A phenylalanine on a helix of the target, a putative pterin-4-alpha-carbinolamine dehydratase from Gammaproteobacteria, was the landmark of this site: side chains from every helix of a 66-residue minibinder converged on its ring.

Target sequence: MSRTPLASQRELQDFLHQYPQWFVQDGRLHREYQFSGFVQAFGFMTRAALLAEAMNHHPDWSNSYNRVRIDLITHASGGITRLDMELAGKMEALAVCGSGVDC

Starting binder sequence: MSEEERESIEYYARMLARFAREVDPGISDEGVEEIFESLEEVVEEDGISAEQVKALVKRFYEYFSQ

Modelled complex:
Amino acid sequence: MSRTPLASQRELQDFLHQYPQWFVQDGRLHREYQFSGFVQAFGFMTRAALLAEAMNHHPDWSNSYNRVRIDLITHASGGITRLDMELAGKMEALAVCGSGVDC
Amino acid sequence: MSEEERESIEYYARMLARFAREVDPGISDEGVEEIFESLEEVVEEDGISAEQVKALVKRFYEYFSQ
């Protein structure tokens, strides 16, 4: 198999129940993080980028001062897969228990 | 991980943390250190290589220089 299967409806609904600040927008898994300042936003982005590199799966994202907007999709599969949900979960862990946002 | 690789990781992680101040000159020494320490935690937990940290430095310079 050369492509990761799309997430099932049940898998996606379970993920969204666990992480209710994420939602589906335009076929992508979407969230905006707001940090206390640029240091925290930049620190989050560098840590998230290292995890994305380790997974070989990267977000479409942007930063404006203390905000980071994230869109996740597996382009090769044409939709949201387990890779998107896995990266989102890792980002949640960084944001909750890291130096960027409250644990 | 070798001592040489650990030293390389620390070098590039500090470079990346200091780069935050080039993007936002108001960042304190404590802010730079906070970024560095949080990066070191991820590197240790997930087995990140020196080359991956180095690649990240280049990518962030390109992103924030535009």
């Amino acid at each position: 198999m050369s492509r990761t299967p799309l997430a099932s409806q049940r898998e996606l609904q379970d993920f969204l129940h666990q992480y209710p600040q994420w939602f589906v927008q335009d076929g992508r898994l979407h969230r905006e993080y707001q940090f206390s300042g640029f240091v925290q936003a930049f620190g989050f982005m560098t840590r998230a980028a290292l995890l994305a590199e380790a997974m070989n799966h990267h977000p479409d994202w942007s930063n404006s001062y203390n905000r980071v907007r994230i869109d996740l999709i597996t382009h090769a599969s044409g939709g949201i897969t387990r890779l998107d949900m896995e990266l989102a979960g890792k980002m949640e862990a960084l944001a909750v228990c890291g130096s960027g946002v409250d644990c | 991980m070798s001592e040489e690789e650990r030293e390389s990781i620390e070098y590039y992680a500090r470079m990346l943390a200091r780069f935050a101040r080039e993007v936002d000159p108001g960042i304190s020494d404590e802010g730079v250190e906070e970024i560095f320490e949080s990066l070191e935690e991820v590197v240790e937990e997930d087995g990140i290589s020196a080359e991956q940290v180095k690649a990240l430095v280049k990518r962030f310079y390109e992103y924030f220089s535009q």

The structures and all effects on binding were computed, so they are plausible estimates and not measurements.

That phenylalanine, F42, belonged to a largely nonpolar stripe on the target, running from F38 and V39 through M45, T46 and A49 to L50 and L51. The target's charged R47 and E53 flanked it, and a strand carrying W61, S62 and N63 lay alongside. Each mutant was made from the best design so far, called the parent, and compared with it.

The first mutant carried F60->M, in binder helix 3, where the phenylalanine had rested against target F42, M45, T46 and A49. It ranked worse than the parent and was set aside. No reliable placement on the target emerged. Methionine is also hydrophobic, but its flexible chain probably made a poor substitute for a broad, rigid ring.

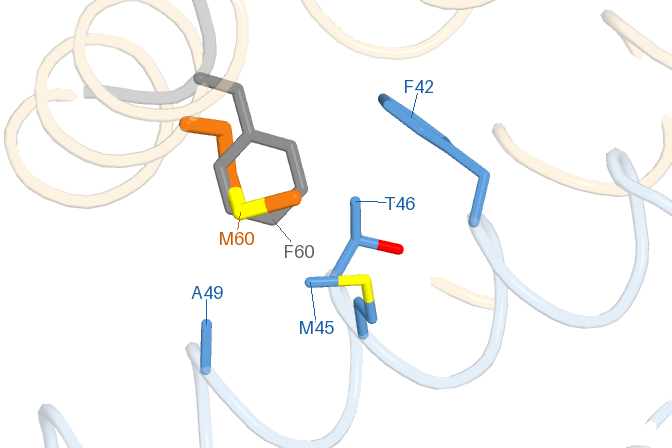
F60->M near target F42, M45, T46 and A49, with the old side chain in gray, the new one in orange and target residues in blue. Dashes in these pictures mark polar contacts in a single prediction; the text goes by what most predictions agree on, which may be fewer bonds.

Q52->K changed a helix 3 glutamine that lay against target E53. Predicted binding was far weaker, and the glutamine stayed. A lysine beside a glutamate might have been expected to form a salt bridge, but the mutant's position on the target was uncertain, leaving no contacts to explain the loss.

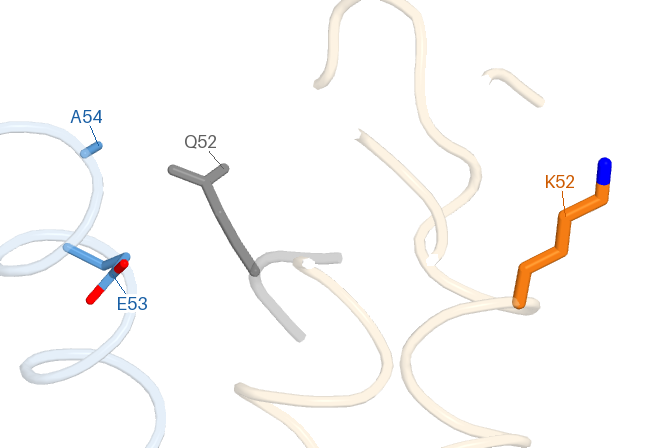
Q52->K, laid onto the parent's pose, beside target E53 and A54.

In binder helix 2, S38->Y replaced a small serine that touched target R47. This mutant underperformed badly in silico and was dropped. It had no well-defined binding pose, possibly because a tyrosine needed more room than was available where the binder and target helices passed each other.

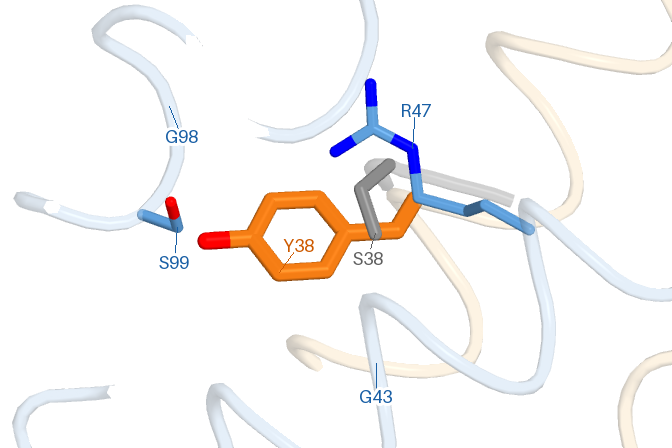
S38->Y with target G43, R47, G98 and S99.

L16->I exchanged a helix 1 leucine, in contact with target T46, for its isomer. The modelled interface deteriorated sharply, so leucine was retained. The complex could no longer be predicted with confidence. Isoleucine branches closer to the backbone, and the result suggested that shape mattered here as well as hydrophobicity.

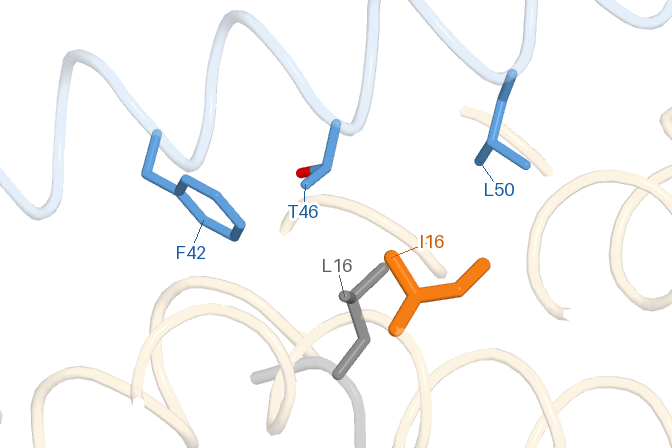
L16->I with target F42, T46 and L50.

The double mutant V42->W/D46->Y put aromatic rings on helix 2, where the valine had touched target R47, L50 and L51 and the aspartate had touched L51. The pair was predicted to be neutral and was not adopted. Binder W42 kept the valine's partners and reached target L94, while Y46 found no lasting contact. Binder S38 traded packing for a hydrogen bond to target R47, but binder F19 and I35 lost target F42 and G43, respectively. Gains and losses may have cancelled.

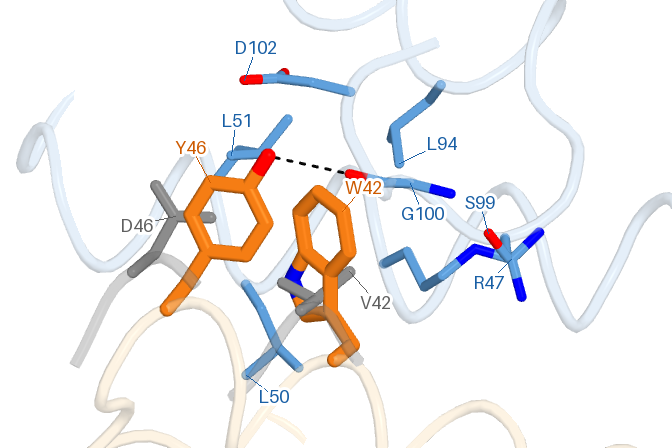
V42->W/D46->Y with nearby target residues, including R47, L50, L51 and L94.

E34->Q/R59->Y altered a helix 2 glutamate that only grazed target V39 and Q40, along with a helix 3 arginine that formed a salt bridge with target E53. The mutant ranked far worse and was discarded. It yielded no trustworthy pose. Loss of the salt bridge seemed the likelier cause, although neither change was tested alone.

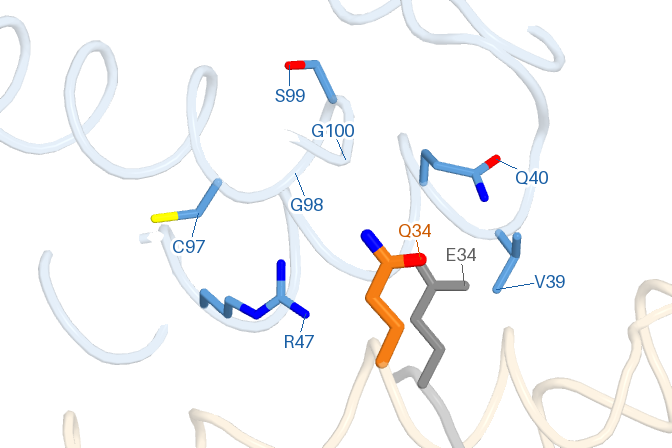
E34->Q with nearby target residues, including V39, Q40 and R47.

E22->K reversed the charge of a helix 1 residue that had no consistent contact with the target. The change was predicted to be deleterious, and the parent stood. The lysine did not engage the target either, but contacts shifted elsewhere. Among the gains, binder D46 formed a salt bridge with target K90, while binder F19, I27 and V42 lost target F42, F38 and L50, respectively. These scattered shifts gave no clear explanation.

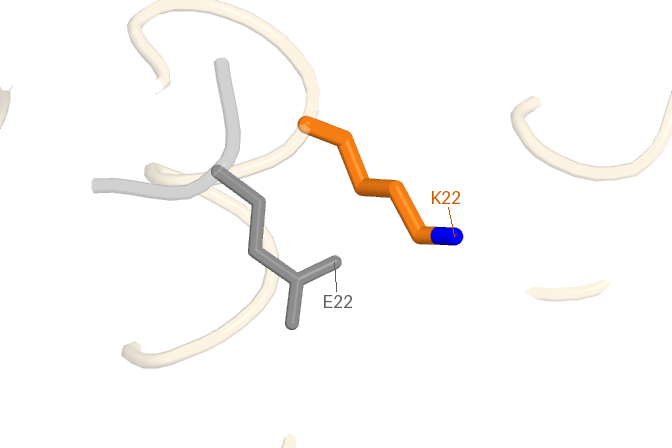
E22->K, with no target residue close enough to be drawn.

Y63->F removed the hydroxyl from a helix 3 tyrosine that hydrogen-bonded to the backbone of target N63. The mutant outperformed the parent in silico and took its place. Binder F63 now packed against target M45, W61 and S62. Without a polar group to satisfy, the ring was presumably free to settle between the target's helix and strand, and that packing appeared to be worth more than the hydrogen bond.

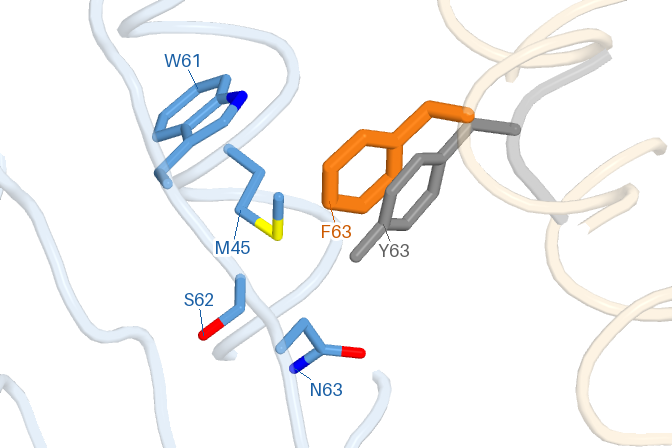
Y63->F with target M45, W61, S62 and N63.

On this new parent, D46->I replaced the aspartate at the end of helix 2, next to target L51. Predicted binding was stronger, and the change was carried forward. Binder I46 covered target L50 as well as L51. Binder I48 and L56 also reached target E53, and binder F64 reached target N63, though L56 left target T46. An aliphatic side chain probably suited the target's leucines better than a carboxylate did. The tyrosine tried here earlier, alongside another change, had not engaged them steadily.

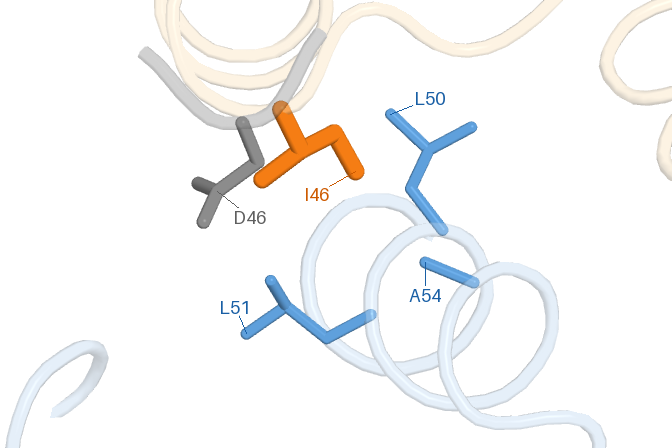
D46->I with target L50, L51 and A54.

F60->I revisited the helix 3 ring that spanned target F42, M45, T46 and A49. The modelled interface deteriorated, and phenylalanine was kept. Isoleucine still touched target F42 and T46 but no longer M45 or A49. Binder F63 picked up target N63, while binder L56 lost target E53. Together with the methionine mutant, this suggested that the position needed the breadth of an aromatic ring.

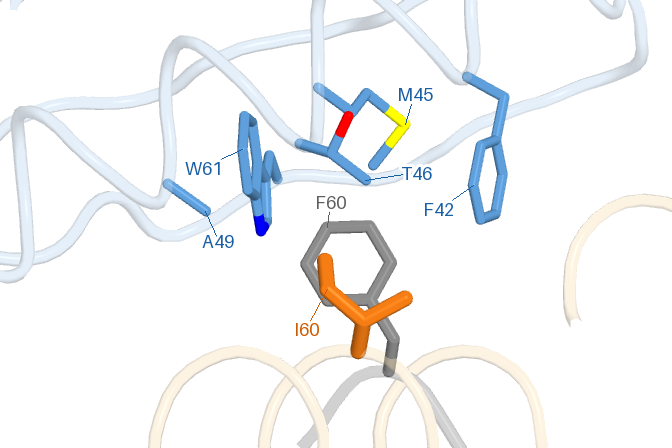
F60->I with target F42, M45, T46, A49 and W61.

L16->R put a long, charged side chain in place of the helix 1 leucine that met target T46. It ranked far below the parent and went no further. The binder could not be placed with any certainty. Burying a charge against this mostly nonpolar surface would probably be costly, and since isoleucine had also fared poorly, the position seemed to depend on leucine's particular fit.

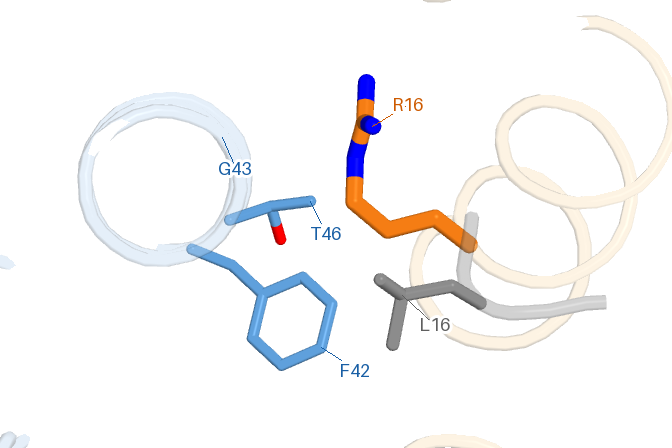
L16->R with target F42, G43 and T46.

L39->P fell in the middle of helix 2, where the leucine lay on target T46 and L50. The change was predicted to be strongly deleterious and was rejected. No dependable complex was obtained. Proline lacks the backbone hydrogen that a helix uses for hydrogen bonding, so it probably distorted the helix as well as removing the leucine's packing.

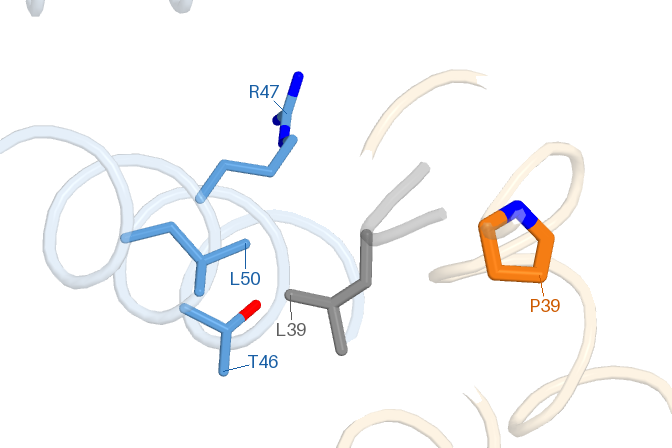
L39->P, laid onto the parent's pose, with target T46, R47 and L50.

D24->P lay in the loop after helix 1, where the aspartate leaned on target F38. Predicted binding was much weaker, so the parent was unchanged. The mutant's binding pose was unresolved. Loops often accept proline, but this one may have needed a backbone angle that proline could not adopt, or the aspartate's ability to stabilize a turn.

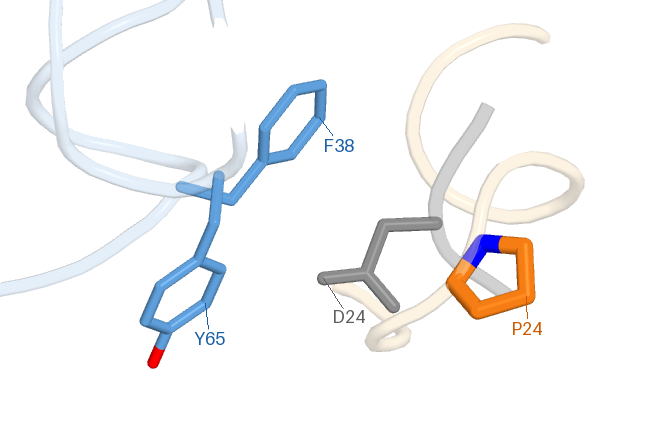
D24->P with target F38 and Y65.

F64->Y added a hydroxyl to a ring near the end of helix 3, which in the parent contacted target F38, F42 and N63. The modelled interface improved, and this mutant became the parent. Binder Y64 no longer touched target F38, but it kept its packing on F42 and N63 and made a hydrogen bond to N63. Tyrosine likely suited this border of the site, where a nonpolar surface met a polar partner.

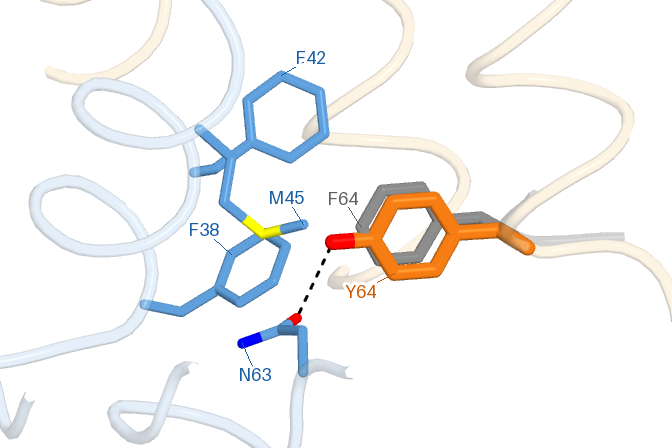
F64->Y with target F38, F42, M45 and N63.

E45->D shortened an acidic side chain on helix 2 that had no regular partner on the target. The mutant ranked about level with the parent and was not kept. The aspartate likewise made no persistent contact, so preserving the charge at a position outside the interface presumably left little to change.

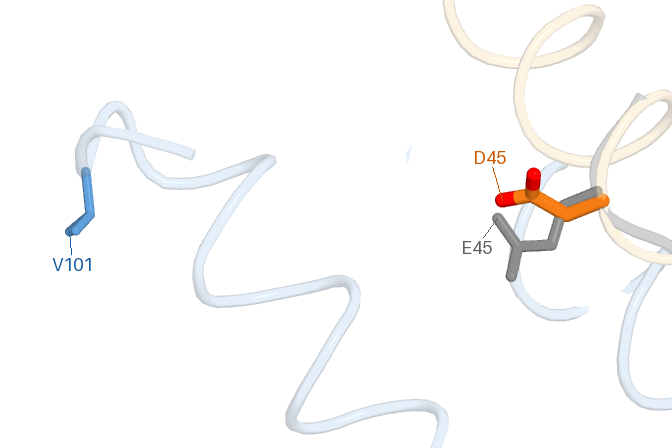
E45->D with target V101.

L56->A trimmed a helix 3 leucine that sat against target A49, L50 and E53. Predicted binding was essentially unchanged, and the parent remained. The alanine only brushed those residues. Binder V53 gained target L50 and binder F60 gained target W61, whereas binder I35, V42 and I48 lost target F42, L51 and E53, respectively. A smaller residue may have let helix 3 settle differently, offsetting the lost packing.

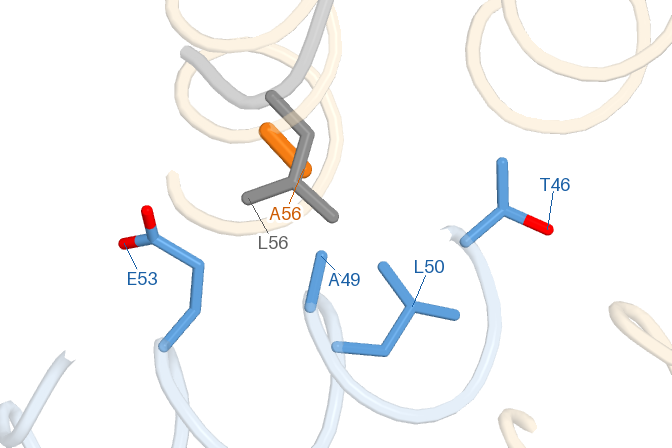
L56->A with target T46, A49, L50 and E53.

I27->V/L56->V shortened both a loop isoleucine that touched target F38 and V39 and the same leucine on target A49, L50 and E53. The pair was predicted to be beneficial, and both changes were kept. Each valine held its predecessor's partners. As with alanine, binder V53 reached target L50 and binder F60 reached target W61, while binder I35 lost target F42. Binder V56 may have allowed the same settling while still filling its own space, but its contribution could not be separated from that of V27.

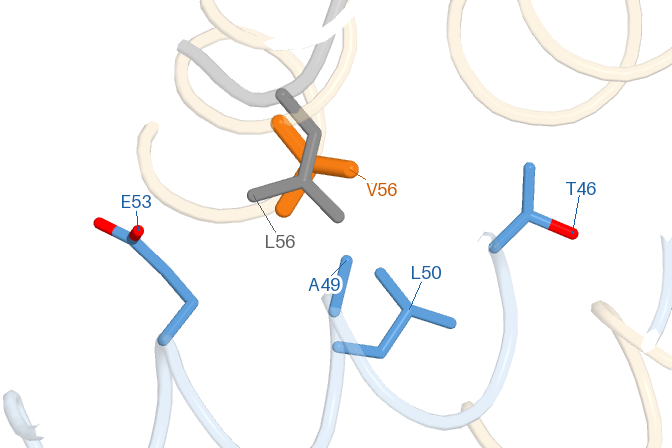
L56->V with target T46, A49, L50 and E53.

That mutant was the best design overall. It carried I27->V/D46->I/L56->V/Y63->F/F64->Y, ranked far better than the starting binder and had a confidently predicted interface.

Final binder sequence: MSEEERESIEYYARMLARFAREVDPGVSDEGVEEIFESLEEVVEEIGISAEQVKAVVKRFYEFYSQ

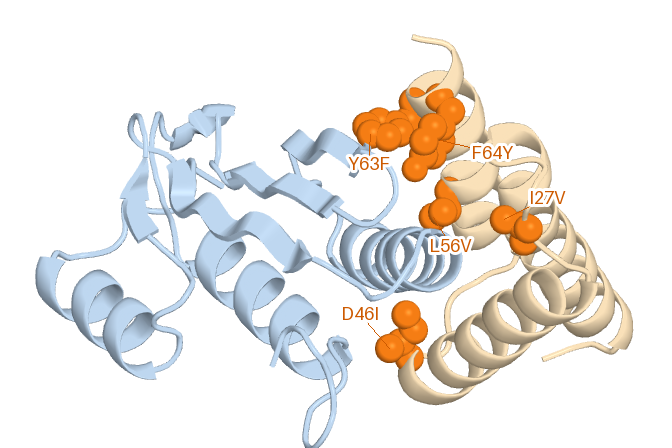
The whole final complex, with the target in pale blue, the binder in pale orange and the side chains that differ from the start as orange spheres.

Overall, the predictions favored a binder that covered the target's nonpolar stripe with closely fitting side chains. At its center, they preferred binder F60 across target F42, M45, T46 and A49, with leucines at binder positions 16 and 39 against target T46. Toward the target's strand, they favored phenylalanine at binder position 63, to pack on M45 and W61, and tyrosine at 64, to hydrogen-bond with N63. Isoleucine at binder position 46 suited target L50 and L51, and valines at binder positions 27 and 56 were favored as a pair. Around target E53, the preferred designs kept binder Q52 and the salt bridge from R59.

On the binder, the predictions argued against methionine or isoleucine at 60, isoleucine or arginine at 16, a bulky ring at 38, proline at 24 or 39, and lysine at 22 or 52. Extra aromatic bulk at 42 and 46 together brought no net gain. The modelled improvements came from modest changes that matched a side chain's size and polarity to the patch of target it faced.